# Side-chain chemistry at the interface of a minibinder with a putative pterin-4-alpha-carbinolamine dehydratase

The site on this putative pterin-4-alpha-carbinolamine dehydratase from a Pseudonocardiales bacterium posed a mixed chemical problem. A binder had to cover a largely nonpolar surface from F54 to L66, satisfy the backbone of a strand from D76 to S80, and accommodate nearby acids and histidines. All structures and binding effects described here were computed, and none was measured experimentally.

Target sequence: MSARDLATRSCKDCTPGAERLEDAQAAELHLQIDAAWERAADQVIRRVFTFSNFREPFALATQIALLAESQGHHPDLEVSWGKLTVTFTTHHAGGLTESDFVMAAKIDAFAPT

Starting design, a 63-residue minibinder: NLYFLSEEELAEIRENRMFAIMQYNFFKRAFPGKADVELEDEGIGRYVLRVRFYDDAEKKKNQ

A model of the two together, with the target as the first chain:
Amino acid sequence: MSARDLATRSCKDCTPGAERLEDAQAAELHLQIDAAWERAADQVIRRVFTFSNFREPFALATQIALLAESQGHHPDLEVSWGKLTVTFTTHHAGGLTESDFVMAAKIDAFAPT
Amino acid sequence: NLYFLSEEELAEIRENRMFAIMQYNFFKRAFPGKADVELEDEGIGRYVLRVRFYDDAEKKKNQ
Repeated sequence: MSARDLATRSCKDCTPGAERLEDAQAAELHLQIDAAWERAADQVIRRVFTFSNFREPFALATQIALLAESQGHHPDLEVSWGKLTVTFTTHHAGGLTESDFVMAAKIDAFAPT
Repeated sequence: NLYFLSEEELAEIRENRMFAIMQYNFFKRAFPGKADVELEDEGIGRYVLRVRFYDDAEKKKNQ
């Protein structure tokens, strides 16, 4: 399954009662998103985007926030000069679910390279 | 230490502050009742904007 296939899924259409992924399942999905995404303690995925200005991290954060609203699955965002940090987890599952990786894949489709 | 800052550095600090406040206001107004939006002043034109969206339980409680 490619990153493009994962990005086409809808978080709203994910299986009801989506469960916290086992480490092996999370590792497999991690291979399907940008290598810049870091998986920490199998509880979050995080990506740091860097820029040489104030405008681009703000613009990207706005794009991601609107996507998250449409999908019903939201990150934590940290915006500063030249930097945007995006963190996903599924609080009710106590860790990572498929929705976290679906969101990362969708972001990969429009994030600058 | 502001005493040693150039006029150009002071102007940059003022511009960074203006943009940080604009970003804070944008997110605060764009997602009413849906997120905690915090602006942290780290000094000398350095700011961090943090946006934490509520989950469904928090949204119901906060509305």

The binder laid its first helix across the nonpolar surface and paired its second strand with the target's strand. Each trial was made on the running best and compared with it.

## The helical face and the adjoining strand

Trial 1, F27->L in the binder's helix, was predicted to weaken binding greatly. The phenylalanine had rested against target F58 and A61, whereas the leucine variant could not be placed reliably. A smaller, branched side chain probably could not cover the same surface.

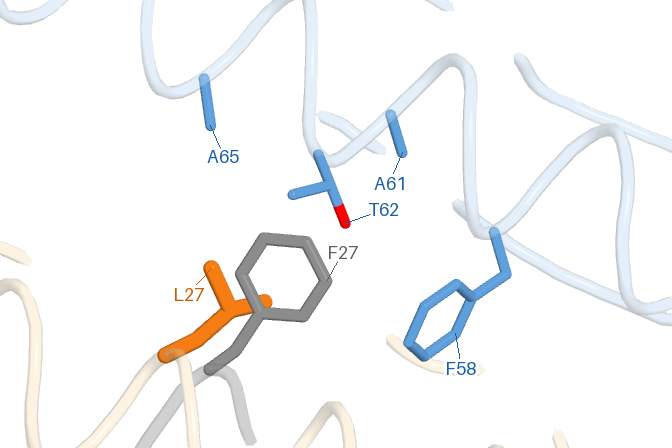
The F27->L site beside target F58, A61, T62 and A65, with the old side chain in gray, the new one in orange and target residues in blue. These views use one predicted model apiece and draw its polar contacts as dashes; the text follows the consensus of the predictions, so the two can differ.

In trial 2, V48->I in the binder's strand was predicted to be tolerated, with no clear gain. Valine had only grazed target E78, V79 and S80, and isoleucine leaned on E78. This and some new contacts elsewhere made little difference, so the starting design was retained.

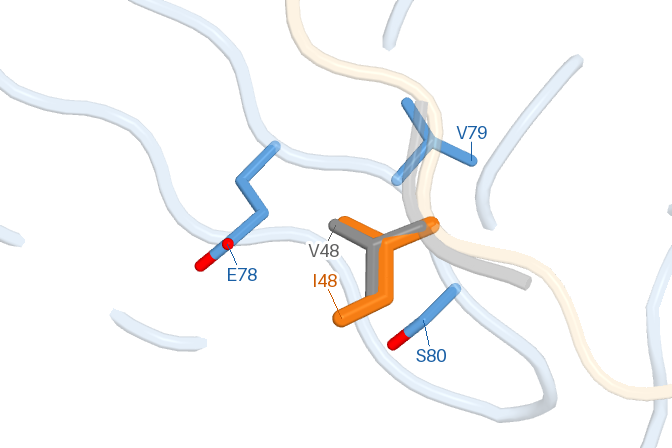
V48->I with target E78, V79 and S80.

Trial 3 combined A20->Y in the helix with V48->A in the strand, and predicted affinity fell sharply. Both original residues had made only marginal contact, A20 with target F54, and the variant had no dependable docked structure. Crowding by tyrosine or loss of the strand-favoring valine could have been responsible.

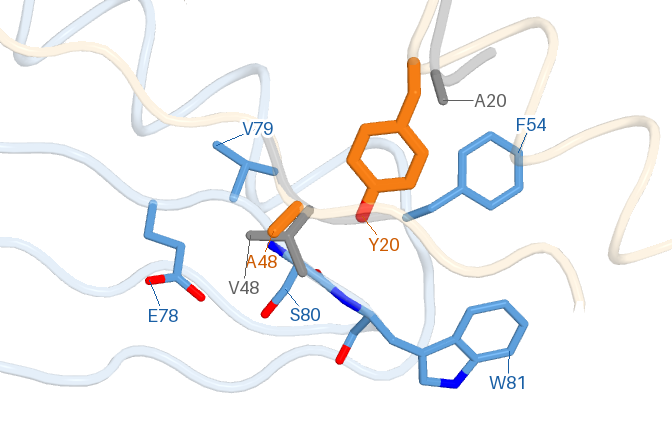
A20->Y and V48->A with target F54, E78, V79, S80 and W81.

A20->D alone, in trial 4, also underperformed severely in silico, and its placement on the target was uncertain. A carboxylate beside target F54 would be costly to strip of water. Both trials at this position were consistent with a preference for a small nonpolar residue.

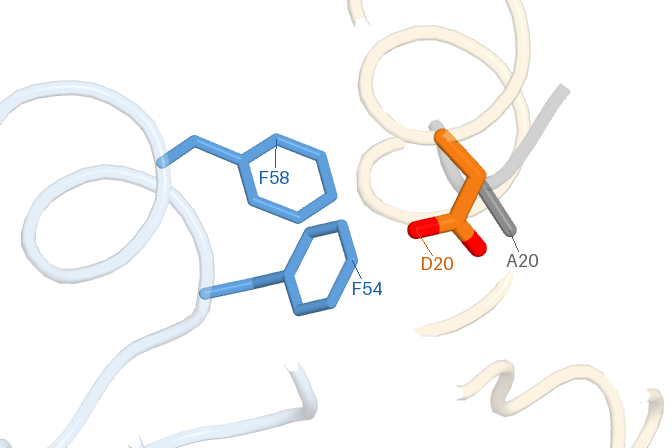
A20->D with target F54 and F58.

Trial 5 introduced Q23->V in the helix and was predicted to strengthen binding, making it the running best. Glutamine had touched target F54 and F58, while valine touched only F58. Around it, binder F19 gained contact with F58, A20 with F54 and F26 with L66, although binder F26 and F27 lost F58. Removing a polar amide from this aromatic patch plausibly let the helix settle more favorably.

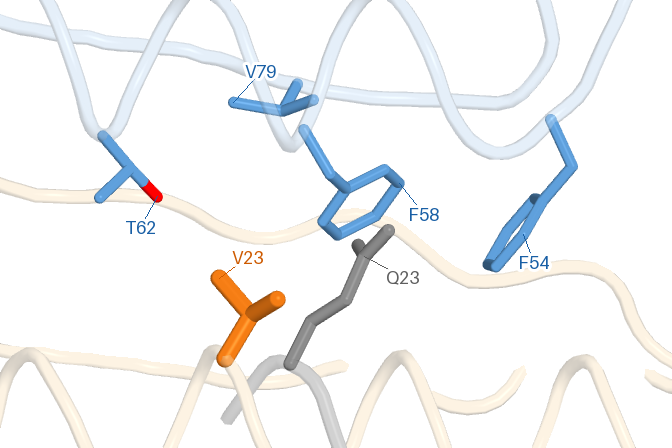
Q23->V with target F54, F58, T62 and V79.

## The paired strands

The replacement in trial 6, V51->F, was predicted to be highly damaging. Binder V51 had lain against target L77 and shared backbone hydrogen bonding with it. No trustworthy complex emerged with phenylalanine, suggesting that the ring was too bulky to let the strands meet.

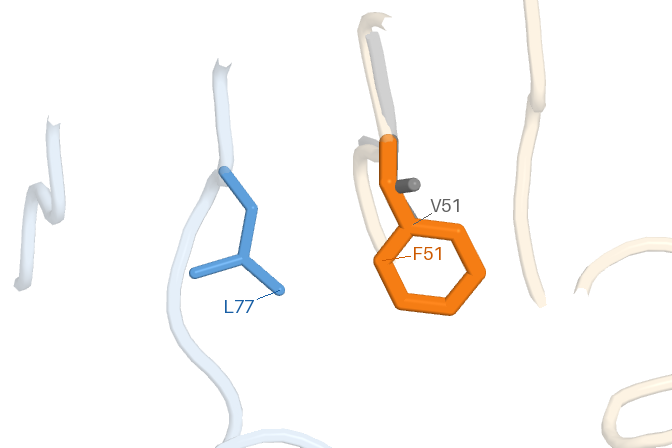
V51->F with target L77.

With R46->Y in trial 7, predicted affinity decreased steeply. The binder's arginine had lain against target W81, but tyrosine lost that contact and merely brushed S80. A long, flexible cation may suit the tryptophan ring better than a rigid aromatic does.

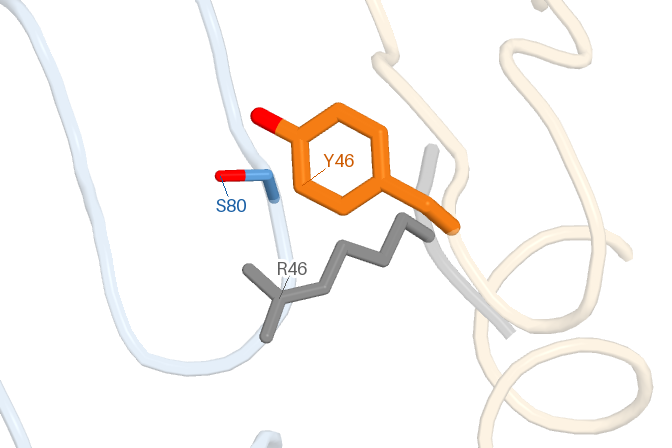
R46->Y with target S80, the old binder superimposed on the new pose.

Trial 8, L49->F, outperformed the running best in silico and was carried forward. Like leucine, the binder's new phenylalanine touched target F58 and V79 and kept the backbone pairing with V79. Elsewhere, binder E15 gained a salt bridge to target R55, A20 shifted from target F54 to F58, and F27 lost target L77. The larger ring may have filled the space between the target's helix and strand more completely.

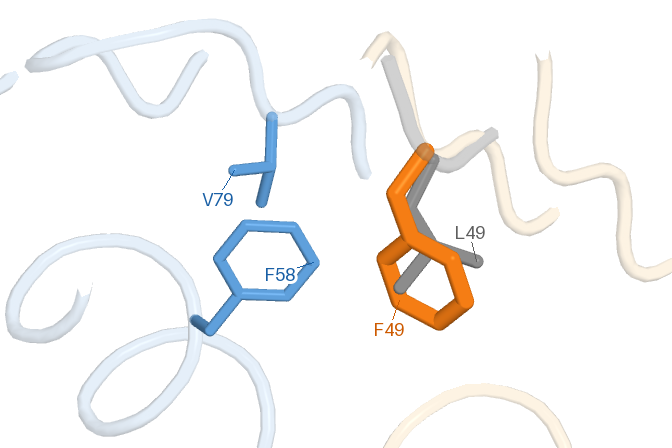
L49->F with target F58 and V79.

## The aromatic patch and the histidine loop

In trial 9, F19->Y in the binder's helix was predicted to weaken binding. Phenylalanine had contacted target F54, R55 and F58, and tyrosine kept only F54 and R55. Binder A20 moved back from F58 to F54, and binder D55 lost target H91. The added hydroxyl may have been awkward to accommodate there.

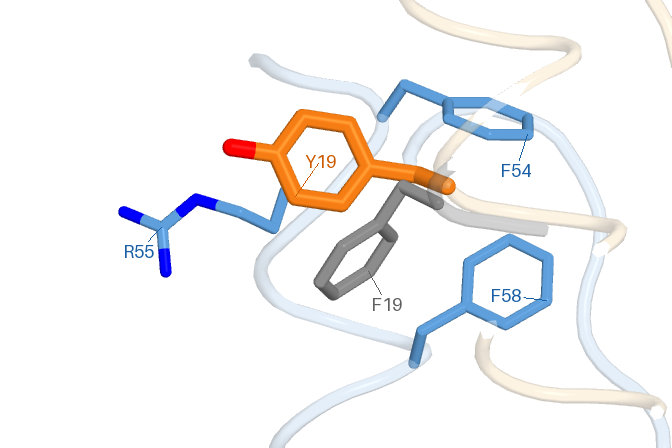
F19->Y with target F54, R55 and F58.

Trial 10 paired R52->K in the binder's strand with E58->D in the following loop; predicted affinity increased, and the pair entered the running best. Lysine largely gave up the arginine's contact with target D76. Whereas binder E58 had had no stable partner, D58 lay against target H73 and hydrogen-bonded to H73 and H74, including the H74 backbone. The shorter acid offered a plausible explanation, but neither replacement was tested alone.

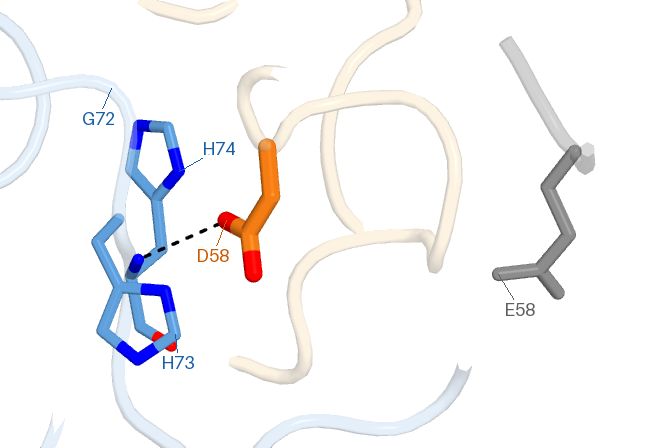
E58->D with target G72, H73 and H74, the old binder superimposed on the new pose.

## The helix and its polar surroundings

Trial 11 joined F19->Y with A30->R, both in the binder's helix, and underperformed in silico. Tyrosine kept the contacts with target F54, R55 and F58, and arginine reached target L66, where alanine had made no lasting contact. The contacts did not explain the decline.

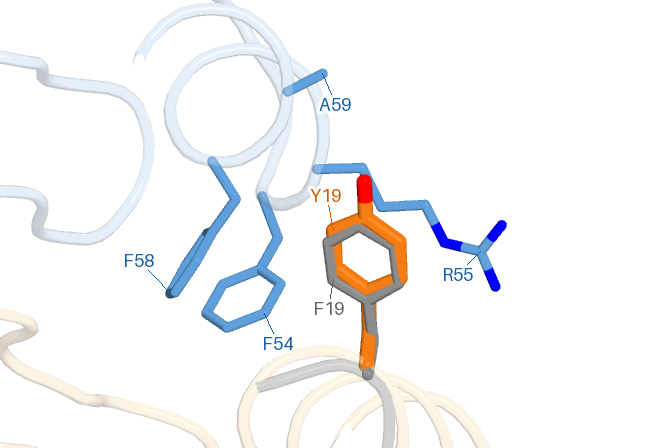
F19->Y with target F54, R55, F58 and A59.

F27->L and the loop replacement K60->L, made together in trial 12, were predicted to be strongly damaging. Binder F27 had by then rested on target T62 and A65, while K60 had no persistent partner. The variant could not be docked with confidence, echoing trial 1 and suggesting that loss of the ring was sufficient, although K60->L may have contributed.

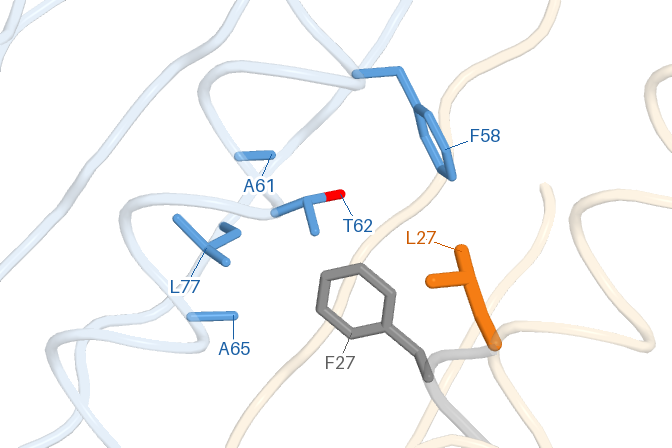
F27->L with target F58, A61, T62, A65 and L77.

Trial 13 made K34->L in a binder loop and R50->T in the strand, and predicted affinity dropped drastically. K34 had formed a salt bridge with target E69, and R50 another with target E78. Neither new side chain could pair with an acid, which may explain why no reliable binding arrangement was found.

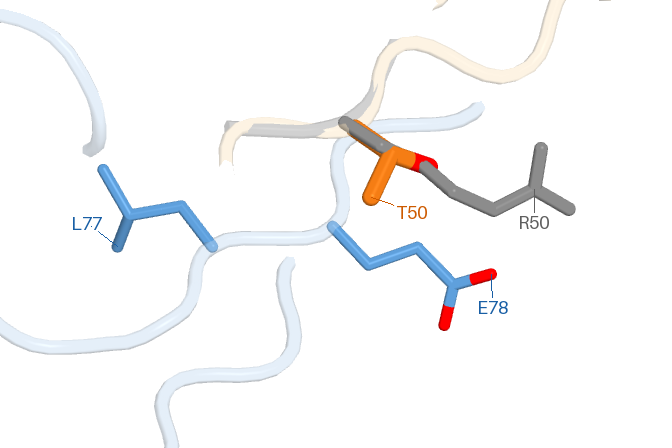
R50->T with target L77 and E78.

In trial 14, A30->R with R50->T was predicted to weaken binding, though less severely. Arginine again reached target L66, and threonine still touched target E78 but without the salt bridge. Binder F53 gained target A65, while binder D55 lost target H91. The milder decline hinted that K34 had mattered in trial 13, but the differing companion replacements left this unproven.

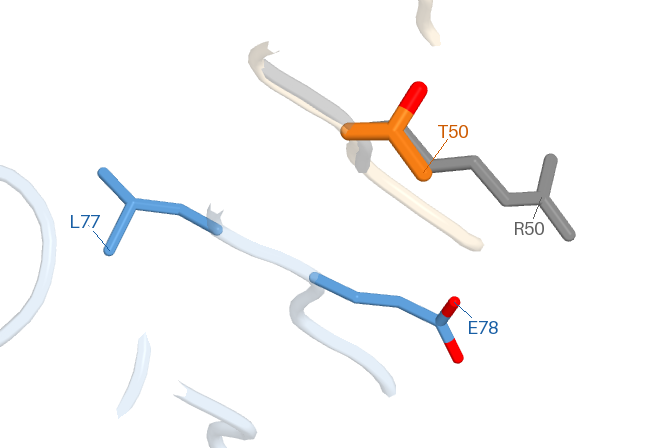
R50->T with target L77 and E78.

Trial 15 applied F19->Y alone to the running best from trial 10, and a large loss of affinity was predicted. The tyrosine retained target R55 but lost both F54 and F58. This supported the inference that the patch suited an unsubstituted ring, although the size of the penalty and the contacts lost varied between trials.

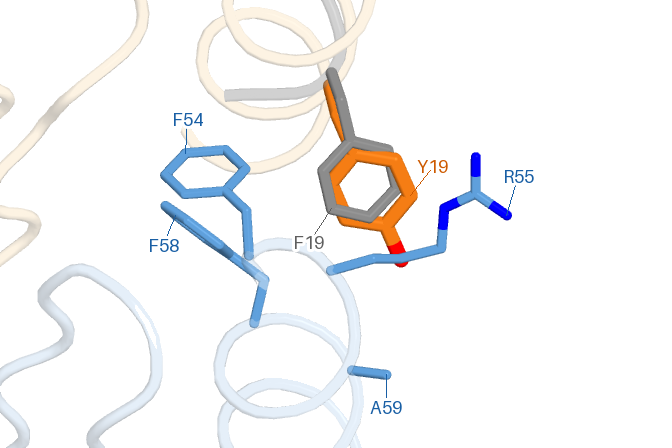
F19->Y with target F54, R55, F58 and A59.

Trial 16, F19->Y with the binder reversion D58->E, underperformed by a wide margin in silico. Tyrosine hydrogen-bonded to target R55 but again lost target F54 and F58, and binder A20 also lost F58. The glutamate kept none of the aspartate's contacts with target H73 and H74. Because F19->Y alone had fared similarly, the cost of the longer acid could not be isolated.

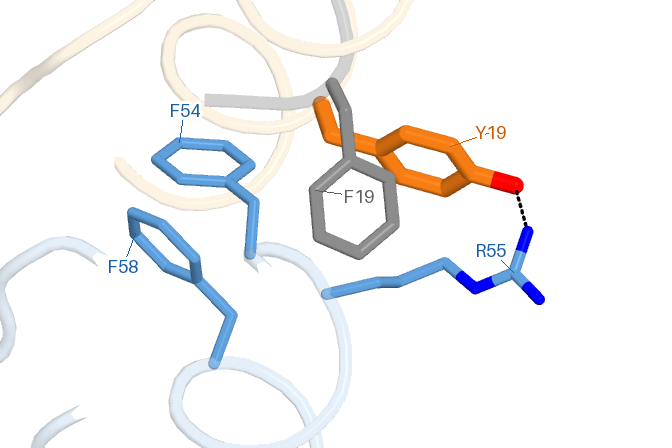
F19->Y with target F54, R55 and F58.

## The assembled interface

The best design overall came from trial 10 and carried Q23->V, L49->F, R52->K and E58->D. It far outperformed the starting design in silico, and its interface was modelled with confidence.

Final design: NLYFLSEEELAEIRENRMFAIMVYNFFKRAFPGKADVELEDEGIGRYVFRVKFYDDADKKKNQ

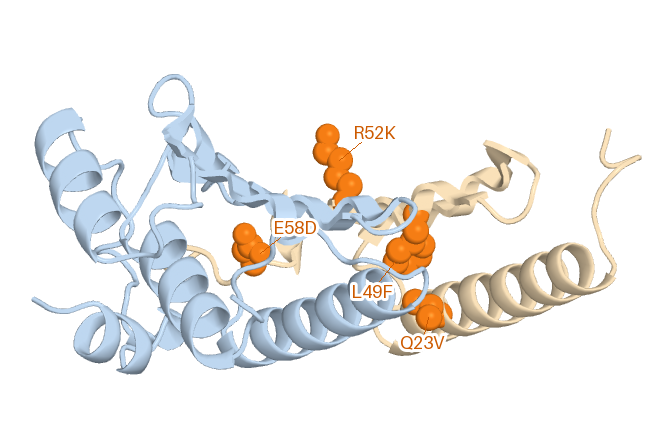
The final complex, with the target in pale blue, the binder in pale orange and the side chains that differ from the start as orange spheres.

## What the target favored

The predictions favored nonpolar coverage of target F54 and F58, with phenylalanine at binder positions 19 and 49, valine at 23 and a small alanine at 20. Further along the helix, binder F26 and F27 covered target T62, A65 and L66. Tyrosine at 19, aspartate at 20 and leucine at 27 were all disfavored.

Along the strand, the favored designs paired the backbones of binder positions 49 and 51 with target V79 and L77. Position 49 accepted a ring, whereas position 51 preferred compact valine to phenylalanine. Valine and isoleucine served about equally at 48, and arginine was preferred to tyrosine at 46, beside target W81.

At the polar margins, the predictions favored keeping binder K34 and R50 opposite target E69 and E78, and a short acid at binder position 58 beside target H73 and H74. These preferences were less certain because they came from paired replacements. Overall, the computed results argued against adding polar groups to the aromatic patch, crowding the paired strands or giving up the salt bridges.